# Nanobody mutations at the surface of ribosomal protein uS8

The nanobody covers a patch of bacterial small ribosomal subunit protein uS8 formed by two helical segments, a short strand and adjoining loops. One helix presents a cluster of acidic side chains, while the other offers lysines beside a glutamate and an isoleucine.

Target sequence: MSVTDPIADLLTRIRNAYGAMHSTVTVSPSRMREALLHILDEEGYISGFSKDGDNIVVDLKYHENKAVVAGLKRVSKPGRRIYVGVKSIPSVQNGLGICILSTSRGILEGKKAAEIGVGGELLCEIW

Starting nanobody (VHH): QVQLQESGGGLVQPGGSLRLSCAASGFTFSLSGMRWYRQAPGEEREFVAFIRWDGSRTNYADSVKGRFTISRDNGKNTLYLQMNSLKPEDTAVYFCVAIDLYHTKSWGQGTQVTVSS

This is the structural model for those sequences.
């Protein structure tokens, strides 16, 4: 387990839990992880999350026995950071997915970042 | 200084309907995801419904799906909850919740809904 990329760790745990058809997955808390989980929740990719002792329990979301999340991609990595300006924020899966950025205004979903007029580090994409 | 003021609660018979409103100020409402939570006596606060900042997506607790409808009017900075086919188990204080850009929840003071014969 690599602690050097907590975002990649979170995405991998979610991907593996969906692949195993689990109802939940437990992850370690951090501001970055919670911010990503808030966005996934708001965008309908998970059913929610809550603190349970020293951990976060993520409620995974299925529709007709199929994971709502089709894919997760770590884009910017500690060894190779990727930054985008407002006009370069990608349209994930032709608008069917989302991206998540780290910006001066916080951790934001791509469309919201564009609406606010900020770019930043392109953290990940979800579809 | 986020301000959220719920209204529209009251006493209603089972099977009845109520429409809750939440007037919002002190933040950019049109960029805020909005939620309704409820709390029955002696219980923890429970998620009821969510609506995305632009209104394009909604989500509901299983216990209210098909009976409750969340909506928003970004021109009036107002969040709504239409509650139909009310049951005694819907009795609770209902809270309007706003989520800021840093994902911090701001809560209203709540409005009481009581479903009783």
């Amino acid at each position: 387990m690599s602690v050097t990329d907590p975002i990649a760790d979170l995405l991998t745990r979610i991907r593996n839990a969906y692949g195993a058809m689990h109802s939940t997955v437990t992850v370690s808390p951090s501001r970055m992880r919670e911010a990503l989980l808030h966005i996934l929740d708001e965008e309908g990719y998970i059913s929610g999350f809550s603190k349970d002792g020293d951990n976060i329990v993520v409620d995974l979301k299925y529709h007709e026995n199929k994971a709502v999340v089709a894919g997760l991609k770590r884009v910017s990595k500690p060894g190779r950071r990727i930054y985008v300006g407002v006009k370069s924020i990608p349209s994930v899966q032709n608008g069917l997915g989302i991206c998540i950025l780290s910006t001066s205004r916080g951790i934001l979903e791509g469309k919201k970042a564009a609406e606010i007029g900020v770019g930043g580090e392109l953290l990940c994409e979800i579809w | 200084q986020v301000q959220l003021q719920e209204s529209g609660g009251g006493l209603v018979q089972p099977g009845g309907s109520l429409r809750l409103s939440c007037a919002a100020s002190g933040f950019t409402f049109s960029l805020s995801g909005m939620r309704w939570y409820r709390q029955a006596p002696g219980e923890e606060r429970e998620f009821v419904a969510f609506i995305r900042w632009d209104g394009s997506r909604t989500n509901y607790a299983d216990s209210v799906k098909g009976r409750f409808t969340i909506s928003r009017d970004n021109g009036k900075n107002t969040l709504y909850l239409q509650m139909n086919s009310l049951k005694p188990e819907d009795t609770a204080v209902y809270f309007c919740v706003a989520i800021d850009l840093y994902h911090t929840k701001s809560w209203g003071q709540g409005t009481q809904v009581t479903v009783s014969s």

Residues are numbered sequentially along each chain, without an antibody numbering scheme. Every structure here, and every gain, loss or lack of change, is estimated by computation rather than measured. Each trial mutates the best design so far, called the template, and is compared with it.

Trial 1. With K105E in CDR3, the modelled interface improves. Neither side chain makes a lasting contact with the target. Elsewhere, binder Trp53 gains contact with target Glu115, and binder Arg57 loses its hydrogen bond to the backbone of target Glu43. These shifts do not clearly explain the gain. K105E enters the template.

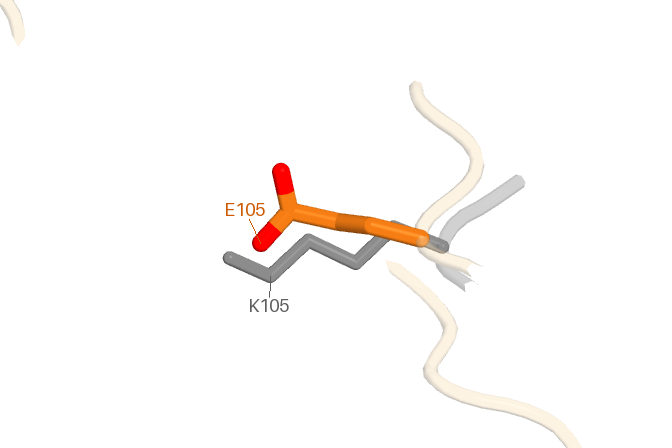
K105E has no target residue near enough to draw; close-ups show old side chains in gray, new ones in orange and target residues in blue. Dashes in these pictures mark polar contacts in a single prediction; some don't hold up in repeat predictions, and the text doesn't count them.

Trial 2. L31N in CDR1 sharply decreases predicted affinity. Binder Leu31 rests against target Ile116 and makes a backbone hydrogen bond to target Lys112, whereas the variant cannot be placed reliably. A polar amide probably suits this nonpolar spot poorly. The template keeps leucine.

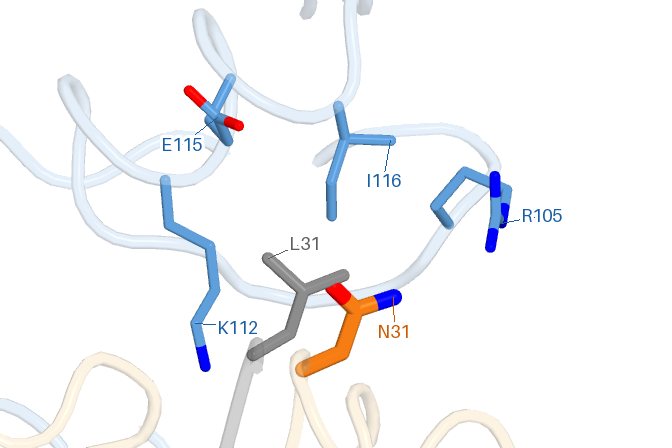
L31N is shown with target Arg105, Lys112, Glu115 and Ile116.

Trial 3. L101W+Y102E in CDR3 is strongly disfavored by the calculation. In the template, Leu101 lies against target Lys112 and Ile116, and binder Tyr102 grazes target Arg105. The variant has no dependable binding geometry. The bulky indole or the added charge could be responsible, and neither mutation is kept.

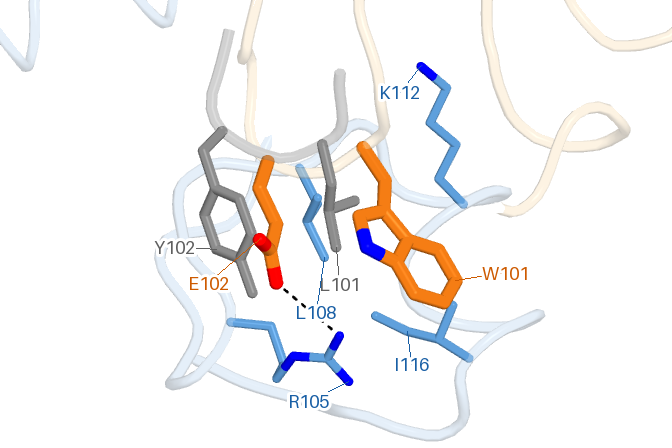
L101W+Y102E is shown with target Arg105, Leu108, Lys112 and Ile116.

Trial 4. D54N+L101E leaves predicted affinity about the same. In CDR2, binder position 54 gives up its salt bridge to target Lys111. Binder position 101 trades its packing against target Lys112 and Ile116 for a salt bridge to target Arg105. The gain may offset the losses, or these contacts may all matter little. The template is unchanged.

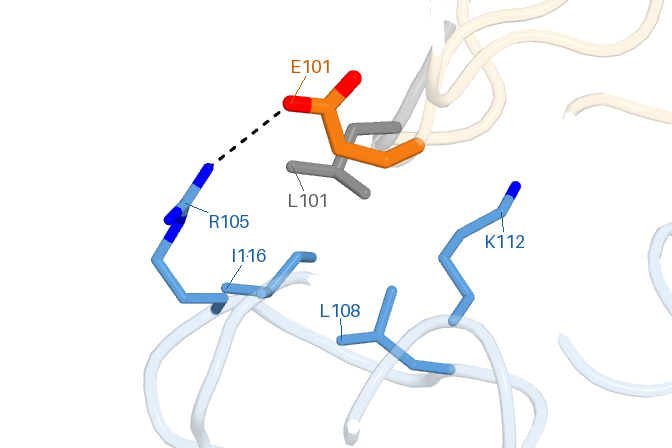
L101E is shown with target Arg105, Leu108, Lys112 and Ile116.

Trial 5. With W53Q+H103S, the modelled interface deteriorates severely. Binder Trp53 in CDR2 lies across target Lys111, Lys112 and Glu115. Binder His103 in CDR3 nestles against target Ala35, His38 and Ile39 and hydrogen-bonds to the backbone of target Ile107. Smaller polar side chains presumably cannot replace these rings, though the variant's placement is too uncertain to tell which loss matters more. Both mutations are dropped.

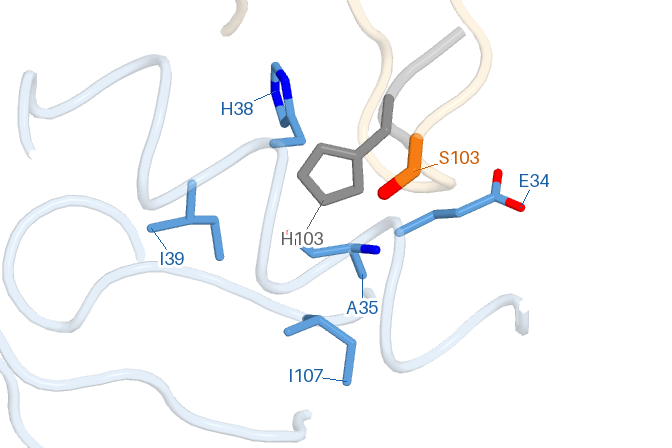
H103S is shown with target Glu34, Ala35, His38, Ile39 and Ile107.

Trial 6. G33F+D54E greatly decreases predicted affinity. Binder Gly33 in CDR1 just reaches target Glu42, and binder Asp54 pairs with target Lys111. No reliable complex emerges for the variant. A phenyl ring may not fit where glycine sits, although the longer acid could also contribute. The template stands.

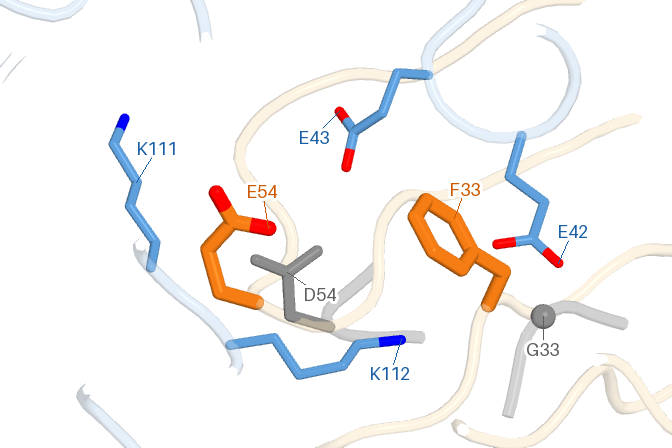
G33F+D54E is shown with target Glu42, Glu43, Lys111 and Lys112.

Trial 7. L31D+D54N is heavily disfavored by the calculation and is discarded. It removes the leucine beside target Ile116 and the charge that pairs with target Lys111, leaving the binder's position unresolved. Since D54N is part of the neutral pair in trial 4 and L31N alone is very costly, the polar replacement of binder Leu31 is the likelier cause.

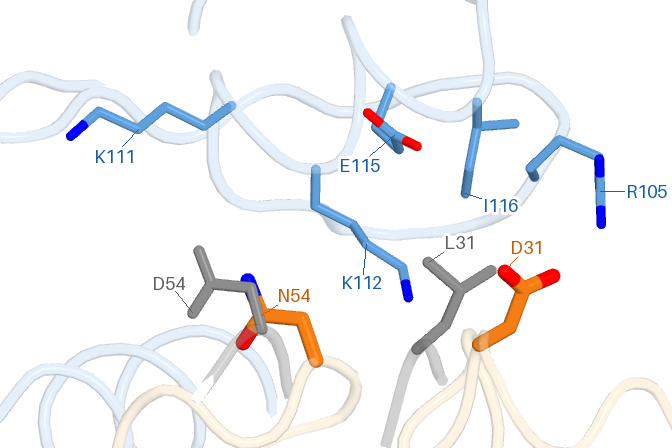
L31D+D54N is shown with target Arg105, Lys111, Lys112, Glu115 and Ile116.

Trial 8. R52T in CDR2 decreases predicted affinity. Binder Arg52 forms salt bridges with target Glu43 and Glu109, while threonine only brushes target Glu42. Binder His103 gains a hydrogen bond to that glutamate but loses its packing with target Ala35 and Ile39. The arginine's bridges appear to outweigh any repulsion from nearby target Lys111, and it stays in the template.

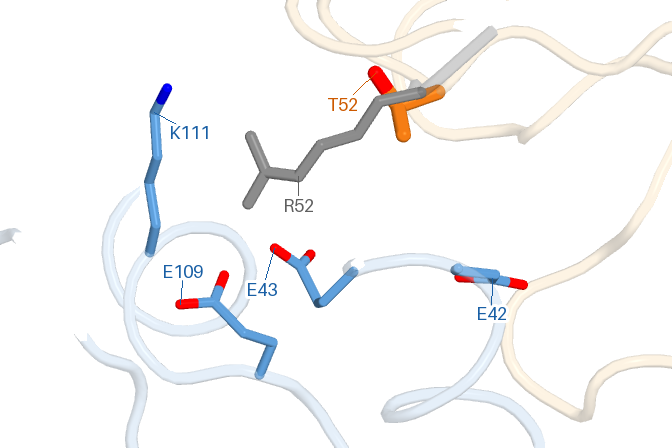
R52T is shown with target Glu42, Glu43, Glu109 and Lys111.

Trial 9. With L101I+H103Y, the modelled interface improves greatly. Binder Tyr103 keeps the histidine's contacts with target Ala35, His38 and Ile39, along with the hydrogen bond to the backbone of target Ile107. Binder Ile101 only skims target Arg105 and Lys112, giving up the leucine's closer packing, and binder Arg52 is no longer close to target Lys111. The larger ring may fill its site better, but the contacts alone do not establish this, and neither mutation is tested alone. Both join the template.

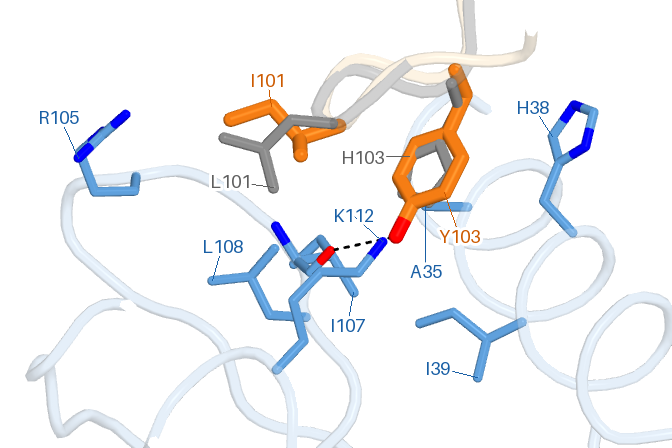
L101I+H103Y is shown with target Ala35, His38, Ile39, Arg105, Ile107, Leu108 and Lys112.

Trial 10. R52E+I99H causes a large decrease in predicted affinity. The template's Arg52 bridges target Glu43 and Glu109, and its CDR3 residue Ile99 leans on target His38. The variant finds no trustworthy placement. An acid facing these glutamates would plausibly be repelled, though the new histidine may add to the damage. Neither mutation is retained.

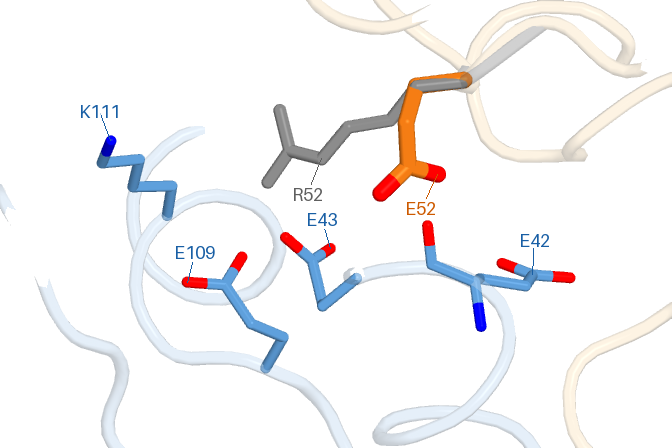
R52E, with the variant overlaid on the earlier design's pose, is shown with target Glu42, Glu43, Glu109 and Lys111.

Trial 11. I101Q+Y103H is disfavored by the calculation. Binder His103 has the same partners as the tyrosine, and binder Gln101 remains loosely engaged, adding faint contacts with target Ile107 and Leu108. The contacts do little to explain the decline. It fits a preference for tyrosine, but a cost from glutamine cannot be excluded. The template is unchanged.

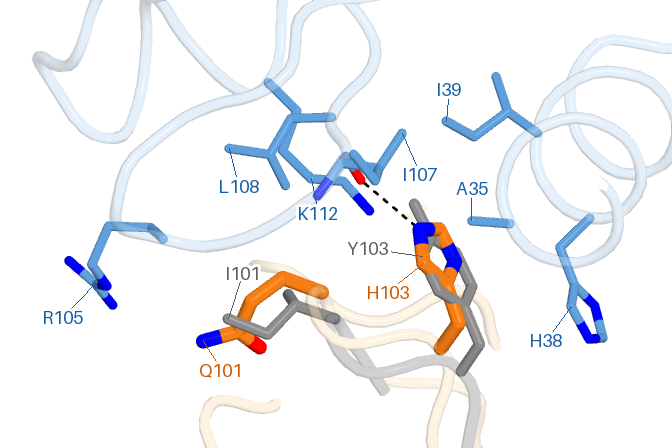
I101Q+Y103H is shown with target Ala35, His38, Ile39, Arg105, Ile107, Leu108 and Lys112.

Trial 12. G33A+I99T increases predicted affinity. Binder Ala33 sits against target Glu42, which glycine scarcely reaches. Binder position 99 exchanges packing with target His38 for a light touch on the same glutamate, and binder Arg35 switches its salt bridge from target Glu42 to Asp41. The alanine's methyl may fill a gap too small for the phenylalanine of trial 6, though the threonine could share the credit. Both are carried forward.

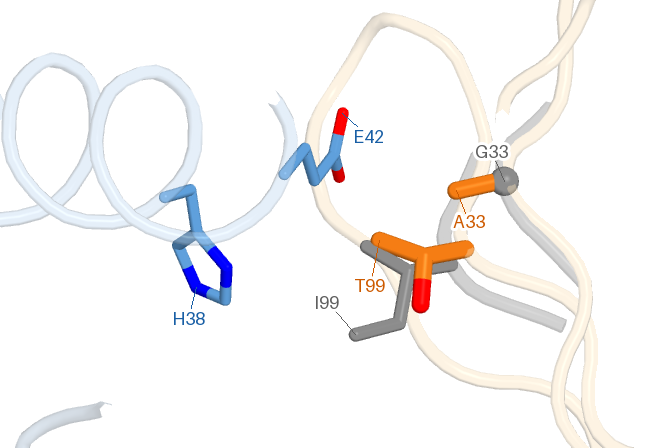
G33A+I99T is shown with target His38 and Glu42.

Trial 13. With L31I+Y103P, the modelled interface deteriorates sharply. Binder Ile31 preserves the leucine's contacts and adds packing with target Lys112, but binder Pro103 holds none of the tyrosine's. Binder Arg35 also shifts back to target Glu42, and binder Trp53 loses target Glu115. Proline, lacking both an aromatic ring and a hydrogen-bond donor, is the more plausible cause. The pair is rejected.

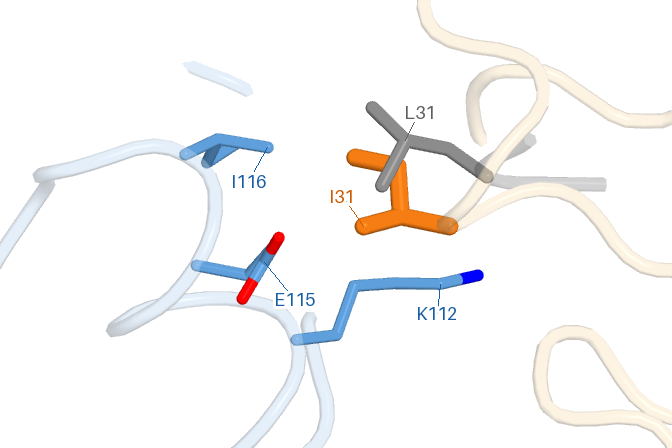
L31I is shown with target Lys112, Glu115 and Ile116.

Trial 14. F50Q+I101A is strongly disfavored by the calculation. In CDR2, binder Phe50 covers target Glu42, whereas glutamine hydrogen-bonds to the side chain and backbone of target Asp41. Binder Arg35 loses its salt bridge to that aspartate, and binder Arg57 its hydrogen bond to the backbone of target Glu42. Binder Ala101, like isoleucine, makes only glancing contacts. The new hydrogen bonds apparently do not repay the losses, although the mutations cannot be separated. Neither is adopted.

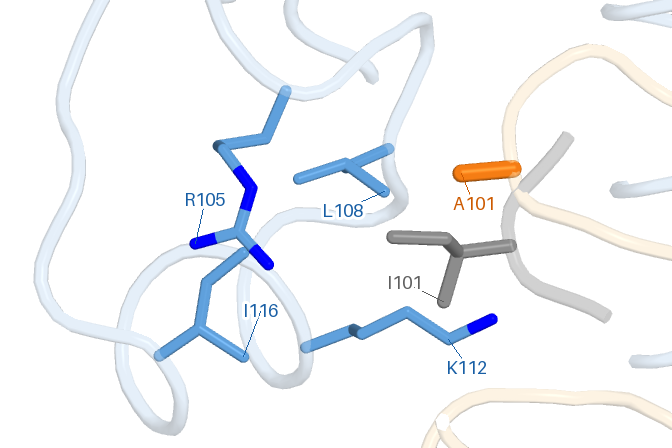
I101A is shown with target Arg105, Leu108, Lys112 and Ile116.

Trial 15. With L31I+W53R, predicted affinity decreases steeply, and the binder has no well-defined position. The template's Leu31 contacts target Lys112, Glu115 and Ile116, as isoleucine also does in trial 13. Suspicion therefore falls mainly on binder Arg53, which would put a positive charge where the indole lies along target Lys111 and Lys112. The template stays as it is.

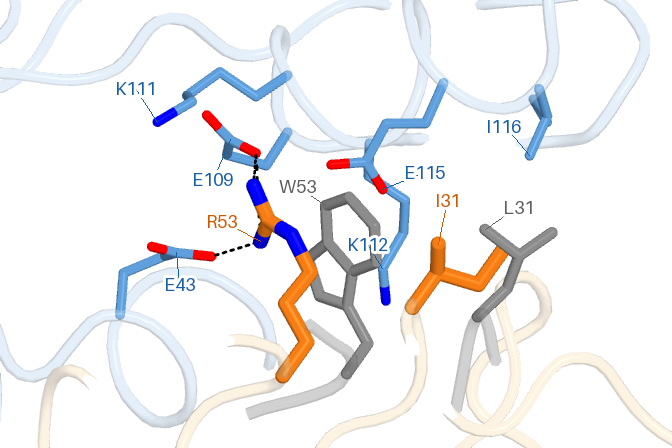
L31I+W53R is shown with target Glu43, Glu109, Lys111, Lys112, Glu115 and Ile116.

The best design overall comes from trial 12 and carries G33A+I99T+L101I+H103Y+K105E. Its interface is modelled with confidence, and the calculation strongly favors it over the starting nanobody.

Final sequence: QVQLQESGGGLVQPGGSLRLSCAASGFTFSLSAMRWYRQAPGEEREFVAFIRWDGSRTNYADSVKGRFTISRDNGKNTLYLQMNSLKPEDTAVYFCVATDIYYTESWGQGTQVTVSS

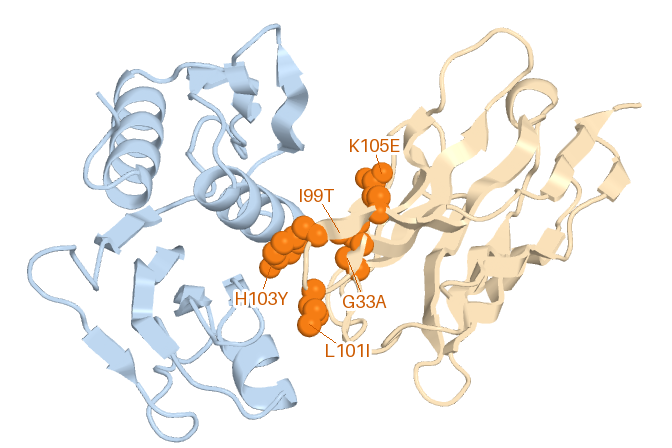
The final complex is shown with the target in pale blue, the binder in pale orange and the side chains that differ from the start as orange spheres.

On this surface of uS8, the predictions favor aromatic and aliphatic packing combined with arginines facing the acidic cluster. Binder position 103 suits a ring that lies against target Ala35, His38 and Ile39 and hydrogen-bonds to the backbone of target Ile107, with tyrosine faring best alongside binder Ile101. On the other helix, the favored arrangement has binder Trp53 across target Lys111, Lys112 and Glu115, and binder Leu31 against target Ile116. At the acidic cluster, binder Arg52 pairs with target Glu43 and Glu109, binder Arg35 pairs with target Asp41, and binder Phe50 and Ala33 cover target Glu42. The alanine's gain is seen only together with binder Thr99. Glutamate is preferred to lysine at binder position 105 despite making no steady contact.

The predictions disfavor polar residues at binder position 31 and the loss of arginine at 52. On the less direct evidence of paired mutations, they also argue against bulk at binder position 33, glutamine at 50, replacing the tryptophan at 53, and serine or proline at 103.